# Designing a helical minibinder against a sigma-70-like protein

The target is a sigma-70-like protein from Actinomycetes, and the sequence used may represent a single domain.

Target sequence: MADELERARKRESKLVAVFSAIDARADAEAALGEALIELKDLGVAQSDLAEMTGLSAREVGTAIRAAKDRTAPDDQTPETTDEHASDTTSDHNGAESH

The binder is a 70-residue miniprotein that meets the target with two helices.

Starting design: SKFKKLFKVMEKIRELIEKLESQKEEFEEAIKEALESGDEEAIEIIVEEFEDFLEVMRILRSIFEKLKSA

Computed backbone of the complex, before any changes:
Amino acid sequence: MADELERARKRESKLVAVFSAIDARADAEAALGEALIELKDLGVAQSDLAEMTGLSAREVGTAIRAAKDRTAPDDQTPETTDEHASDTTSDHNGAESH
Amino acid sequence: SKFKKLFKVMEKIRELIEKLESQKEEFEEAIKEALESGDEEAIEIIVEEFEDFLEVMRILRSIFEKLKSA
């Protein structure tokens, strides 16, 4: 009985280690995608992102998709919070779709 | 300004790198557990995931350095 519990605990610990490794690698890939998204928002072309990283354009797209999937899963969280868009009514600029 | 936005992106990337460096320690513990288990299949999986993890960290650091020098 005690020996079977010990074997079960060792098996569980090993499974946790494997899943933790898979998850950590996935988190790293998502972190890369987040960085690429931020650069794309600065106006860096996807081809330039590929050149900077040494990745193919396809691999860049994959990382970006992974980040979007990881940051917006089934659970809805409003993660756009650091920017409070101030009211811009003080300026009456002619709007353009730049 | 664009320079202010660039600085914020660099700070975000630094935070991501620091987060991954913390996760690296957990990865190293997983490797130790796999090696102690002697389970060749678990070892192979964990080592391959770790190699991929390190490559991503290297790429993130490379991005940061290129932004810093720009």

The site is mostly helical, running from the target's Arg7 to Leu42 and taking in Glu51 to Leu55. Every structure and binding outcome described here is computed, not measured. Each round mutates the working design, the best binder so far, and is compared with it.

## The middle of the site and the target's Met52

Problem 1. What follows from L20F in helix 1 together with D39E in the binder's loop?

Solution. Predicted affinity is essentially unchanged, and neither mutation is kept. Phe20 covers the target's Ala28 and Ala31 as leucine does, adding Asp27, while Glu39 preserves the salt bridge to the target's Lys14. Both seem to repeat the old residues' jobs.

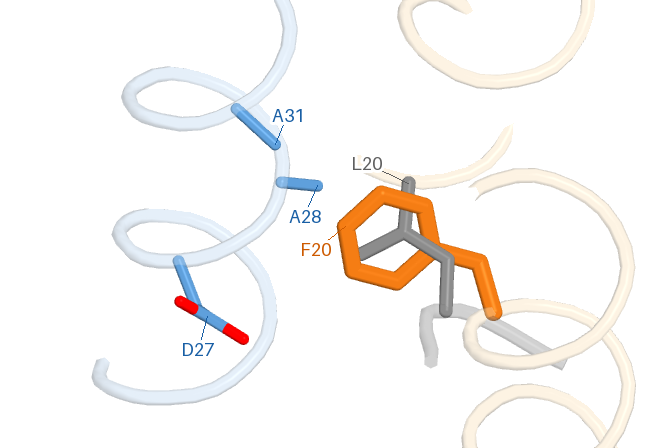
L20F beside the target's Asp27, Ala28 and Ala31, with the old side chain gray, the new one orange and target residues blue. Only one of the repeated predictions is pictured each time, with dashes for its possible hydrogen bonds; the description keeps to bonds found in a majority of the models.

Problem 2. How does the binder fare with D52K and I63T, both in helix 2?

Solution. Predicted affinity increases, and both mutations enter the working design. The pose shifts, and position 63 trades packing on the target's Met52 and Thr53 for a backbone-to-backbone hydrogen bond with Met52. Lys52 puts a positive charge near the target's Arg25, where aspartate formerly packs. That should be unfavorable, so the gain may come from the new seating, though neither mutation can be credited alone.

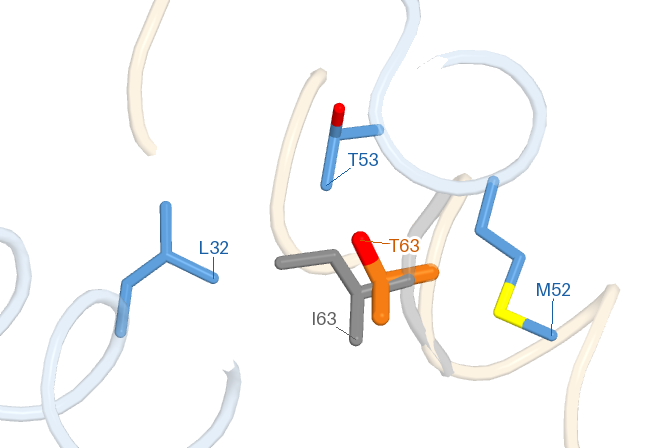
I63T near the target's Leu32, Met52 and Thr53, with the old binder laid onto the new pose.

Problem 3. What happens when K66E and L67K alter the end of helix 2?

Solution. The variant is expected to be a weaker binder and is set aside. Lys66 hydrogen-bonds to the backbone of the target's Glu51 and lies against Met52, while Leu67 touches the target's Leu39 and Met52. Neither replacement holds a steady contact, and the pose moves. Glutamate cannot donate that hydrogen bond, and lysine probably suits the nonpolar patch poorly.

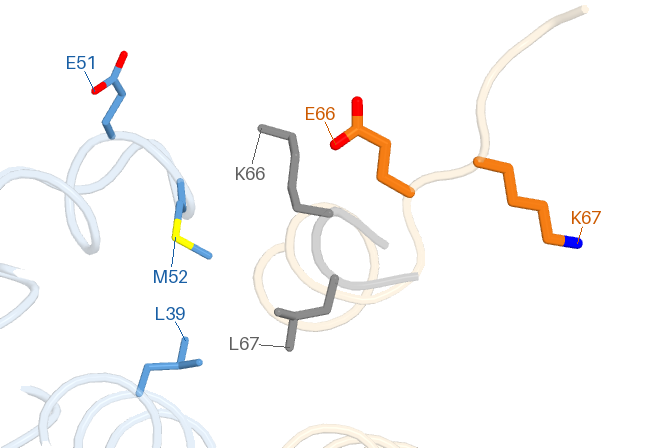
K66E and L67K with the target's Leu39, Glu51 and Met52.

## The basic patch and the central helical face

Problem 4. What does E33F, in helix 1, do to binding?

Solution. Predicted affinity increases, and Phe33 is carried forward. Glu33 touches only the target's Lys14, whereas the ring reaches Lys10, Arg11 and Lys14. An acid might seem the natural partner here, but lysine and arginine have long hydrocarbon stems, which probably offer an aromatic ring a broad surface.

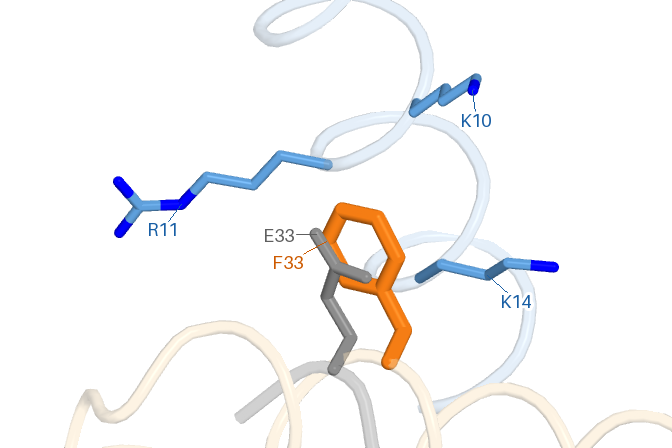
E33F beside the target's Lys10, Arg11 and Lys14.

Problem 5. What is the effect of I59V and L60A, neighbors in helix 2?

Solution. Predicted affinity decreases sharply, so both are discarded. Val59 retains isoleucine's contacts with the target's Leu32, Thr53 and Leu55, but Ala60 only grazes Leu32, against which leucine sits. Shortening both side chains likely leaves this hydrophobic patch underfilled.

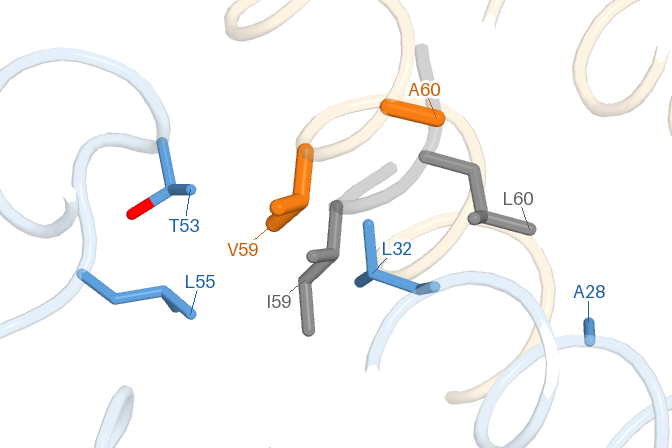
I59V and L60A with the target's Ala28, Leu32, Thr53 and Leu55.

Problem 6. How does L16T in helix 1 combine with F53Q in helix 2?

Solution. A weaker binder is expected, and the working design stands. Thr16 still meets the target's Ala28 and Ala31. Gln53, however, hardly reaches the target's Arg25, whereas phenylalanine rests on both Ala21 and Arg25. Each mutation makes a nonpolar contact more polar, and either could be responsible.

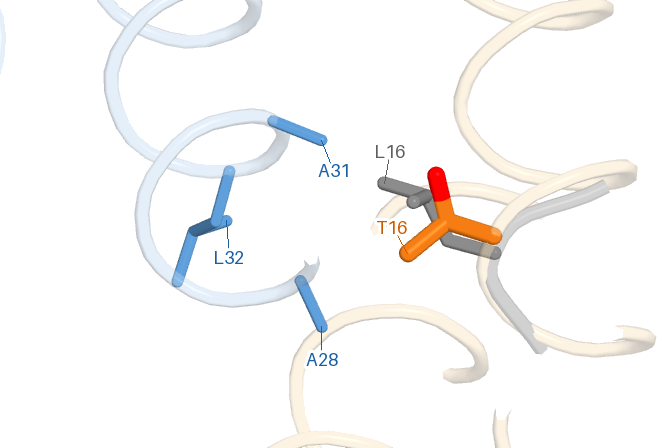
L16T near the target's Ala28, Ala31 and Leu32.

Problem 7. What comes of E49T alone, in helix 2?

Solution. The design is expected to be a much weaker binder, so Glu49 stays. Glutamate touches the target's Ile22 and forms a salt bridge with Arg25. Threonine merely packs against Ala21 and Arg25, and the pose shifts. Losing the charged partner for Arg25 is a plausible cause.

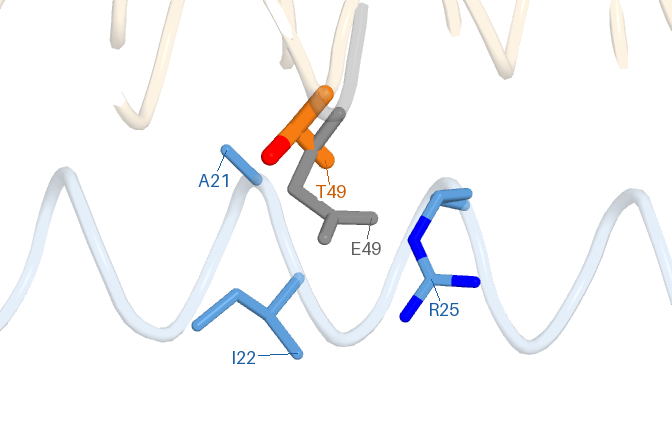
E49T near the target's Ala21, Ile22 and Arg25, with the old binder laid onto the new pose.

Problem 8. What results from pairing F33E in helix 1 with I59V in helix 2?

Solution. Predicted affinity decreases, and the pair is dropped. Glu33 gives up the target's Lys10 and Arg11 and retains only Lys14, reversing round 4. Val59 again keeps its partners, the target's Leu32, Thr53 and Leu55. The missing ring could explain the decline, although valine may contribute.

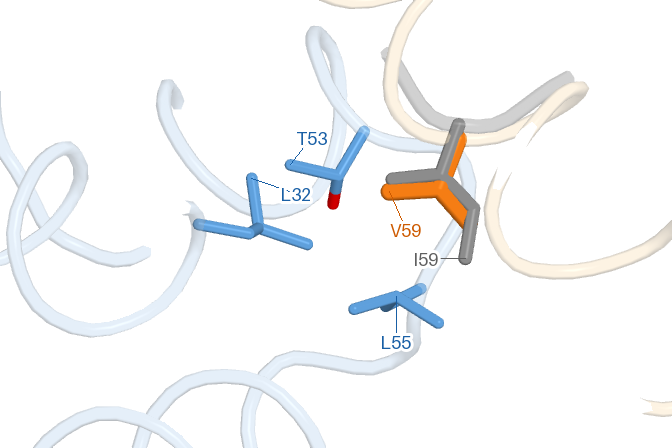
I59V against the target's Leu32, Thr53 and Leu55.

## Along the target's long helix

Problem 9. How does the design respond to I13L in helix 1 and E49Y in helix 2?

Solution. It is expected to be a weaker binder, and neither mutation is retained. Leu13 only brushes the target's Ala35, on which isoleucine rests. Tyr49 keeps the contact with the target's Ile22 but cannot form the Arg25 salt bridge. This agrees with round 7, without isolating position 49.

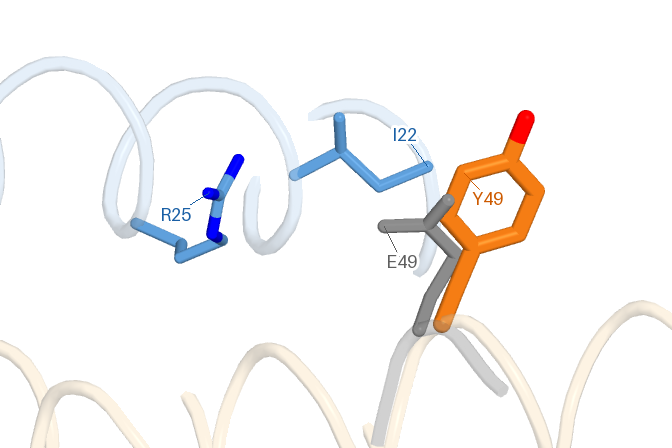
E49Y beside the target's Ile22 and Arg25.

Problem 10. What does V9S, early in helix 1, bring about?

Solution. Predicted affinity decreases steeply, and Val9 remains. Valine nestles against the target's Ala35, Glu38 and Leu39. Serine instead hydrogen-bonds to Glu38 and touches Leu42 in a shifted pose. An exposed hydrogen bond, which competes with water, apparently cannot replace the nonpolar packing.

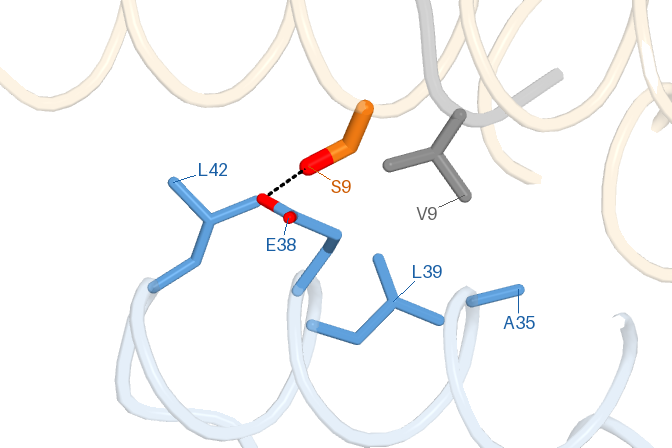
V9S among the target's Ala35, Glu38, Leu39 and Leu42.

Problem 11. What is the outcome of Q23G with F33D, both in helix 1?

Solution. A much weaker binder is expected, and both are rejected. Gly23 loses glutamine's hydrogen bonds to the target's Ser20 and scarcely meets Ala21; glycine also tends to destabilize helices. Asp33 just skims the target's Lys14, leaving Lys10 and Arg11 without the ring. The two losses may add together.

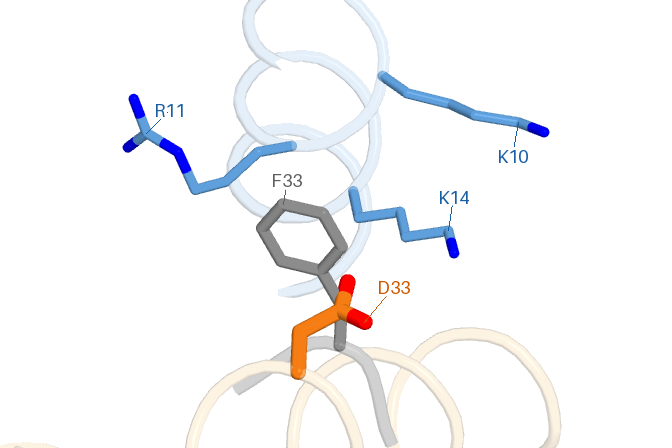
F33D with the target's Lys10, Arg11 and Lys14.

Problem 12. What happens with L6F in helix 1 and L67Y in helix 2?

Solution. Predicted affinity decreases greatly, leaving the working design as it is. Leu6 lightly touches the target's Leu39 and Leu42, and Phe6 only the latter. Tyr67 adds the target's Leu42 to leucine's contacts with Leu39 and Met52. These contacts do not explain so large a loss, though the pose shifts, perhaps to accommodate the rings.

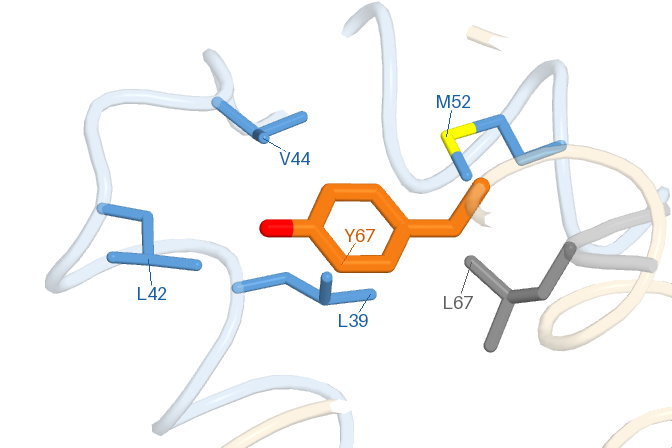
L67Y near the target's Leu39, Leu42, Val44 and Met52.

Problem 13. How do K5R in helix 1 and I46M in helix 2 affect binding?

Solution. The variant is expected to be a stronger binder and becomes the working design. Arg5 keeps lysine's contact with the target's Leu42 and adds salt bridges to Glu38 and Asp41, which its broad guanidinium group can span. Met46 touches the target's Val18 just as isoleucine does. The salt bridges are an appealing explanation, but the mutations are only tested together.

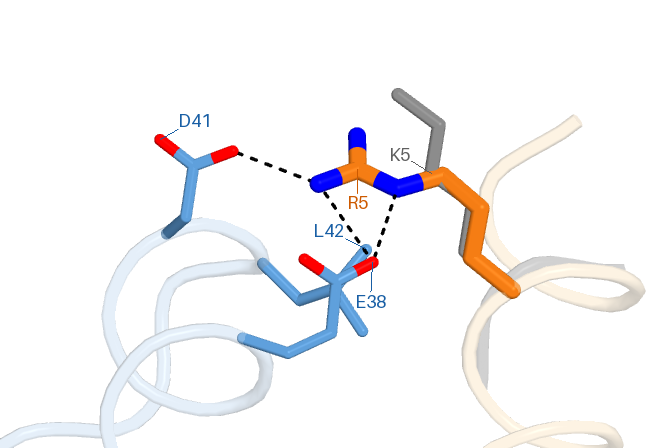
K5R beside the target's Glu38, Asp41 and Leu42.

## The ends and flanks of the interface

Problem 14. What follows from F27Y in helix 1 plus S62F in helix 2?

Solution. Predicted affinity decreases, so neither is adopted. Tyr27 keeps phenylalanine's contacts with the target's Val18 and Ala21. Phe62 replaces serine's hydrogen bond to the target's Met52 backbone with packing on Met52, Thr53 and Gly54. Meanwhile the binder's Ile59 loses the target's Leu32 and Thr53, suggesting that the added bulk displaces existing packing.

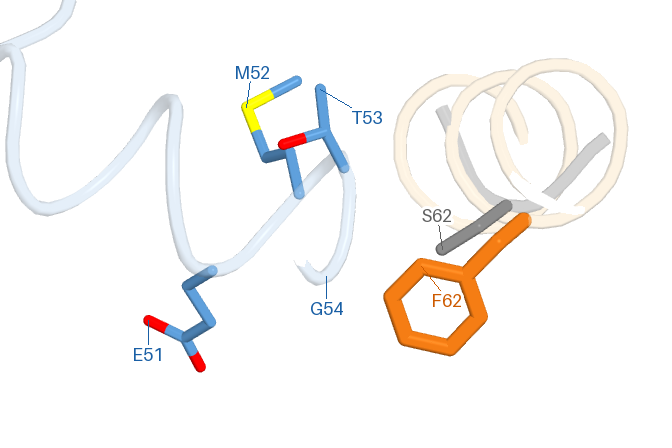
S62F with the target's Glu51, Met52, Thr53 and Gly54.

Problem 15. What does K2R do at the start of helix 1?

Solution. Predicted affinity holds about level, and Lys2 stays. Both residues lean on the target's Leu42, and unlike Arg5, this arginine makes no salt bridge. Either long side chain seems adequate.

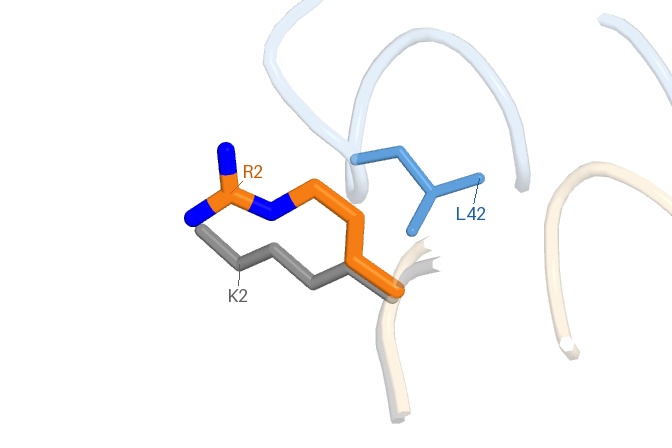
K2R next to the target's Leu42.

Problem 16. How does K66V, late in helix 2, turn out?

Solution. The design is expected to be a far weaker binder, and Lys66 is kept. Valine still touches the target's Met52, as lysine does, while the binder's distant Gln23 loses a hydrogen bond to the target's Ser20. The contacts hardly account for the drop. Lysine's reach, charge or helix preference may matter, since glutamate here also belongs to a variant predicted to be weaker.

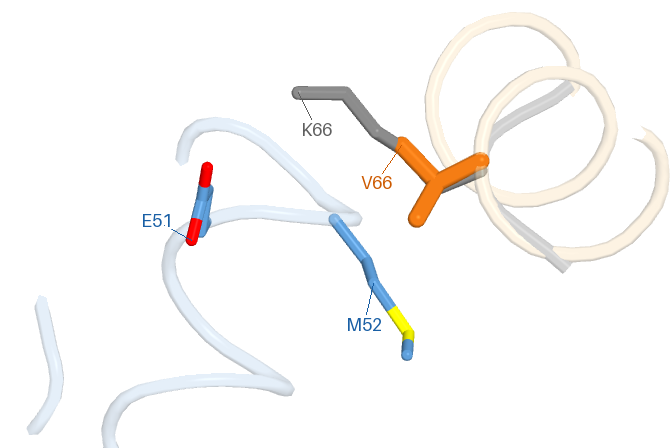
K66V near the target's Glu51 and Met52.

Problem 17. What is the effect of V56T and F64Y in helix 2?

Solution. Predicted affinity barely moves, and the pair is not carried forward. Valine packs against the target's Arg25 and Glu29; Thr56 leaves Glu29 and adds a hydrogen bond to Arg25. The binder's Glu49 loses its Arg25 salt bridge, so one polar partner may be substituting for another. Neither residue at position 64 steadily contacts the target.

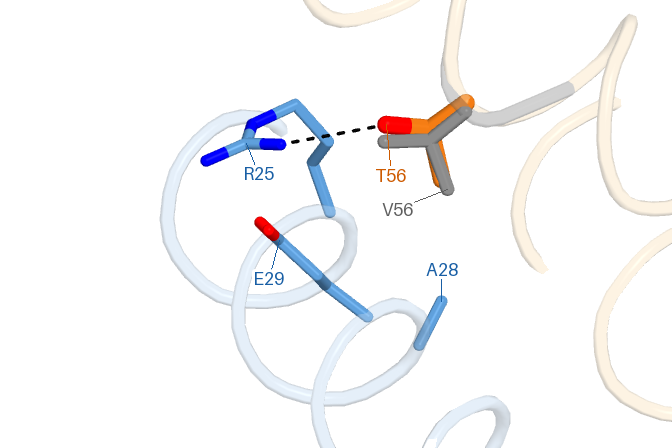
V56T with the target's Arg25, Ala28 and Glu29.

Problem 18. What comes of Q23H in helix 1?

Solution. Expected binding is about the same, and Gln23 remains. Glutamine hydrogen-bonds to the target's Ser20 and touches Ala21, whereas histidine packs against Ser20, Ala21 and Ala24. The wider packing may offset the lost hydrogen bonds.

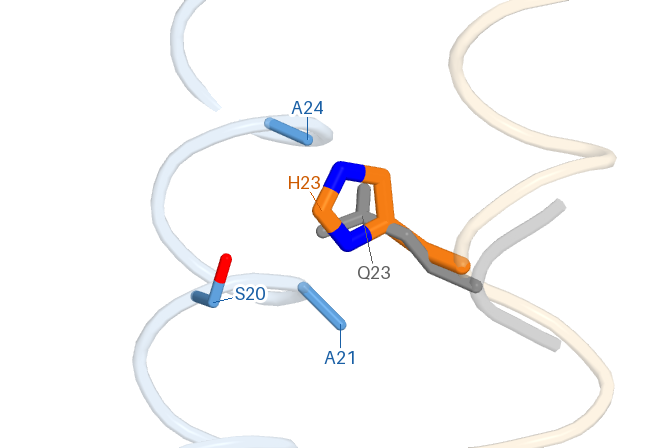
Q23H beside the target's Ser20, Ala21 and Ala24.

## What this target wants from a binder

The best design comes from round 13 and carries K5R, E33F, I46M, D52K and I63T. Its interface is confidently modelled, and its predicted affinity is far above that of the starting design.

Final design: SKFKRLFKVMEKIRELIEKLESQKEEFEEAIKFALESGDEEAIEIMVEEFEKFLEVMRILRSTFEKLKSA

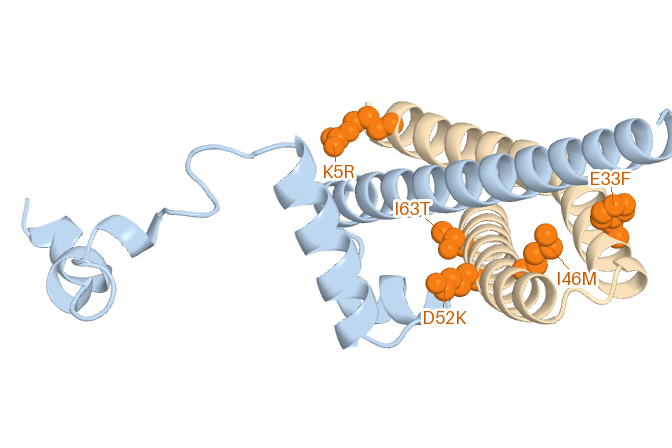
The whole final complex, with the target pale blue, the binder pale orange and side chains that differ from the start as orange spheres.

The predictions favor nonpolar packing along the target's long helix. The clearest cases are the binder's Val9 against the target's Glu38 and Leu39, and its aromatic Phe33 across the target's Lys10, Arg11 and Lys14. Paired mutations also support keeping the binder's Leu16 and Phe53 over the alanine-rich middle, Ile59 and Leu60 on the target's Leu32, and Leu67 on the target's Leu39 and Met52.

They also favor specific polar partners: the binder's Glu49 for the target's Arg25, and probably Arg5 for the target's Glu38 and Asp41. Near the target's Met52, the preferred binder arrangement is a small Ser62, Thr63 and a long Lys66. Binder positions 2 and 23 tolerate arginine and histidine, respectively.

The predictions argue against shrinking the binder's hydrophobic contacts or making them polar, placing an acid at position 33, leaving the target's Arg25 without a polar partner, and putting valine at position 66. More tentatively, they disfavor glycine at binder position 23 and bulky rings at positions 6, 62 and 67.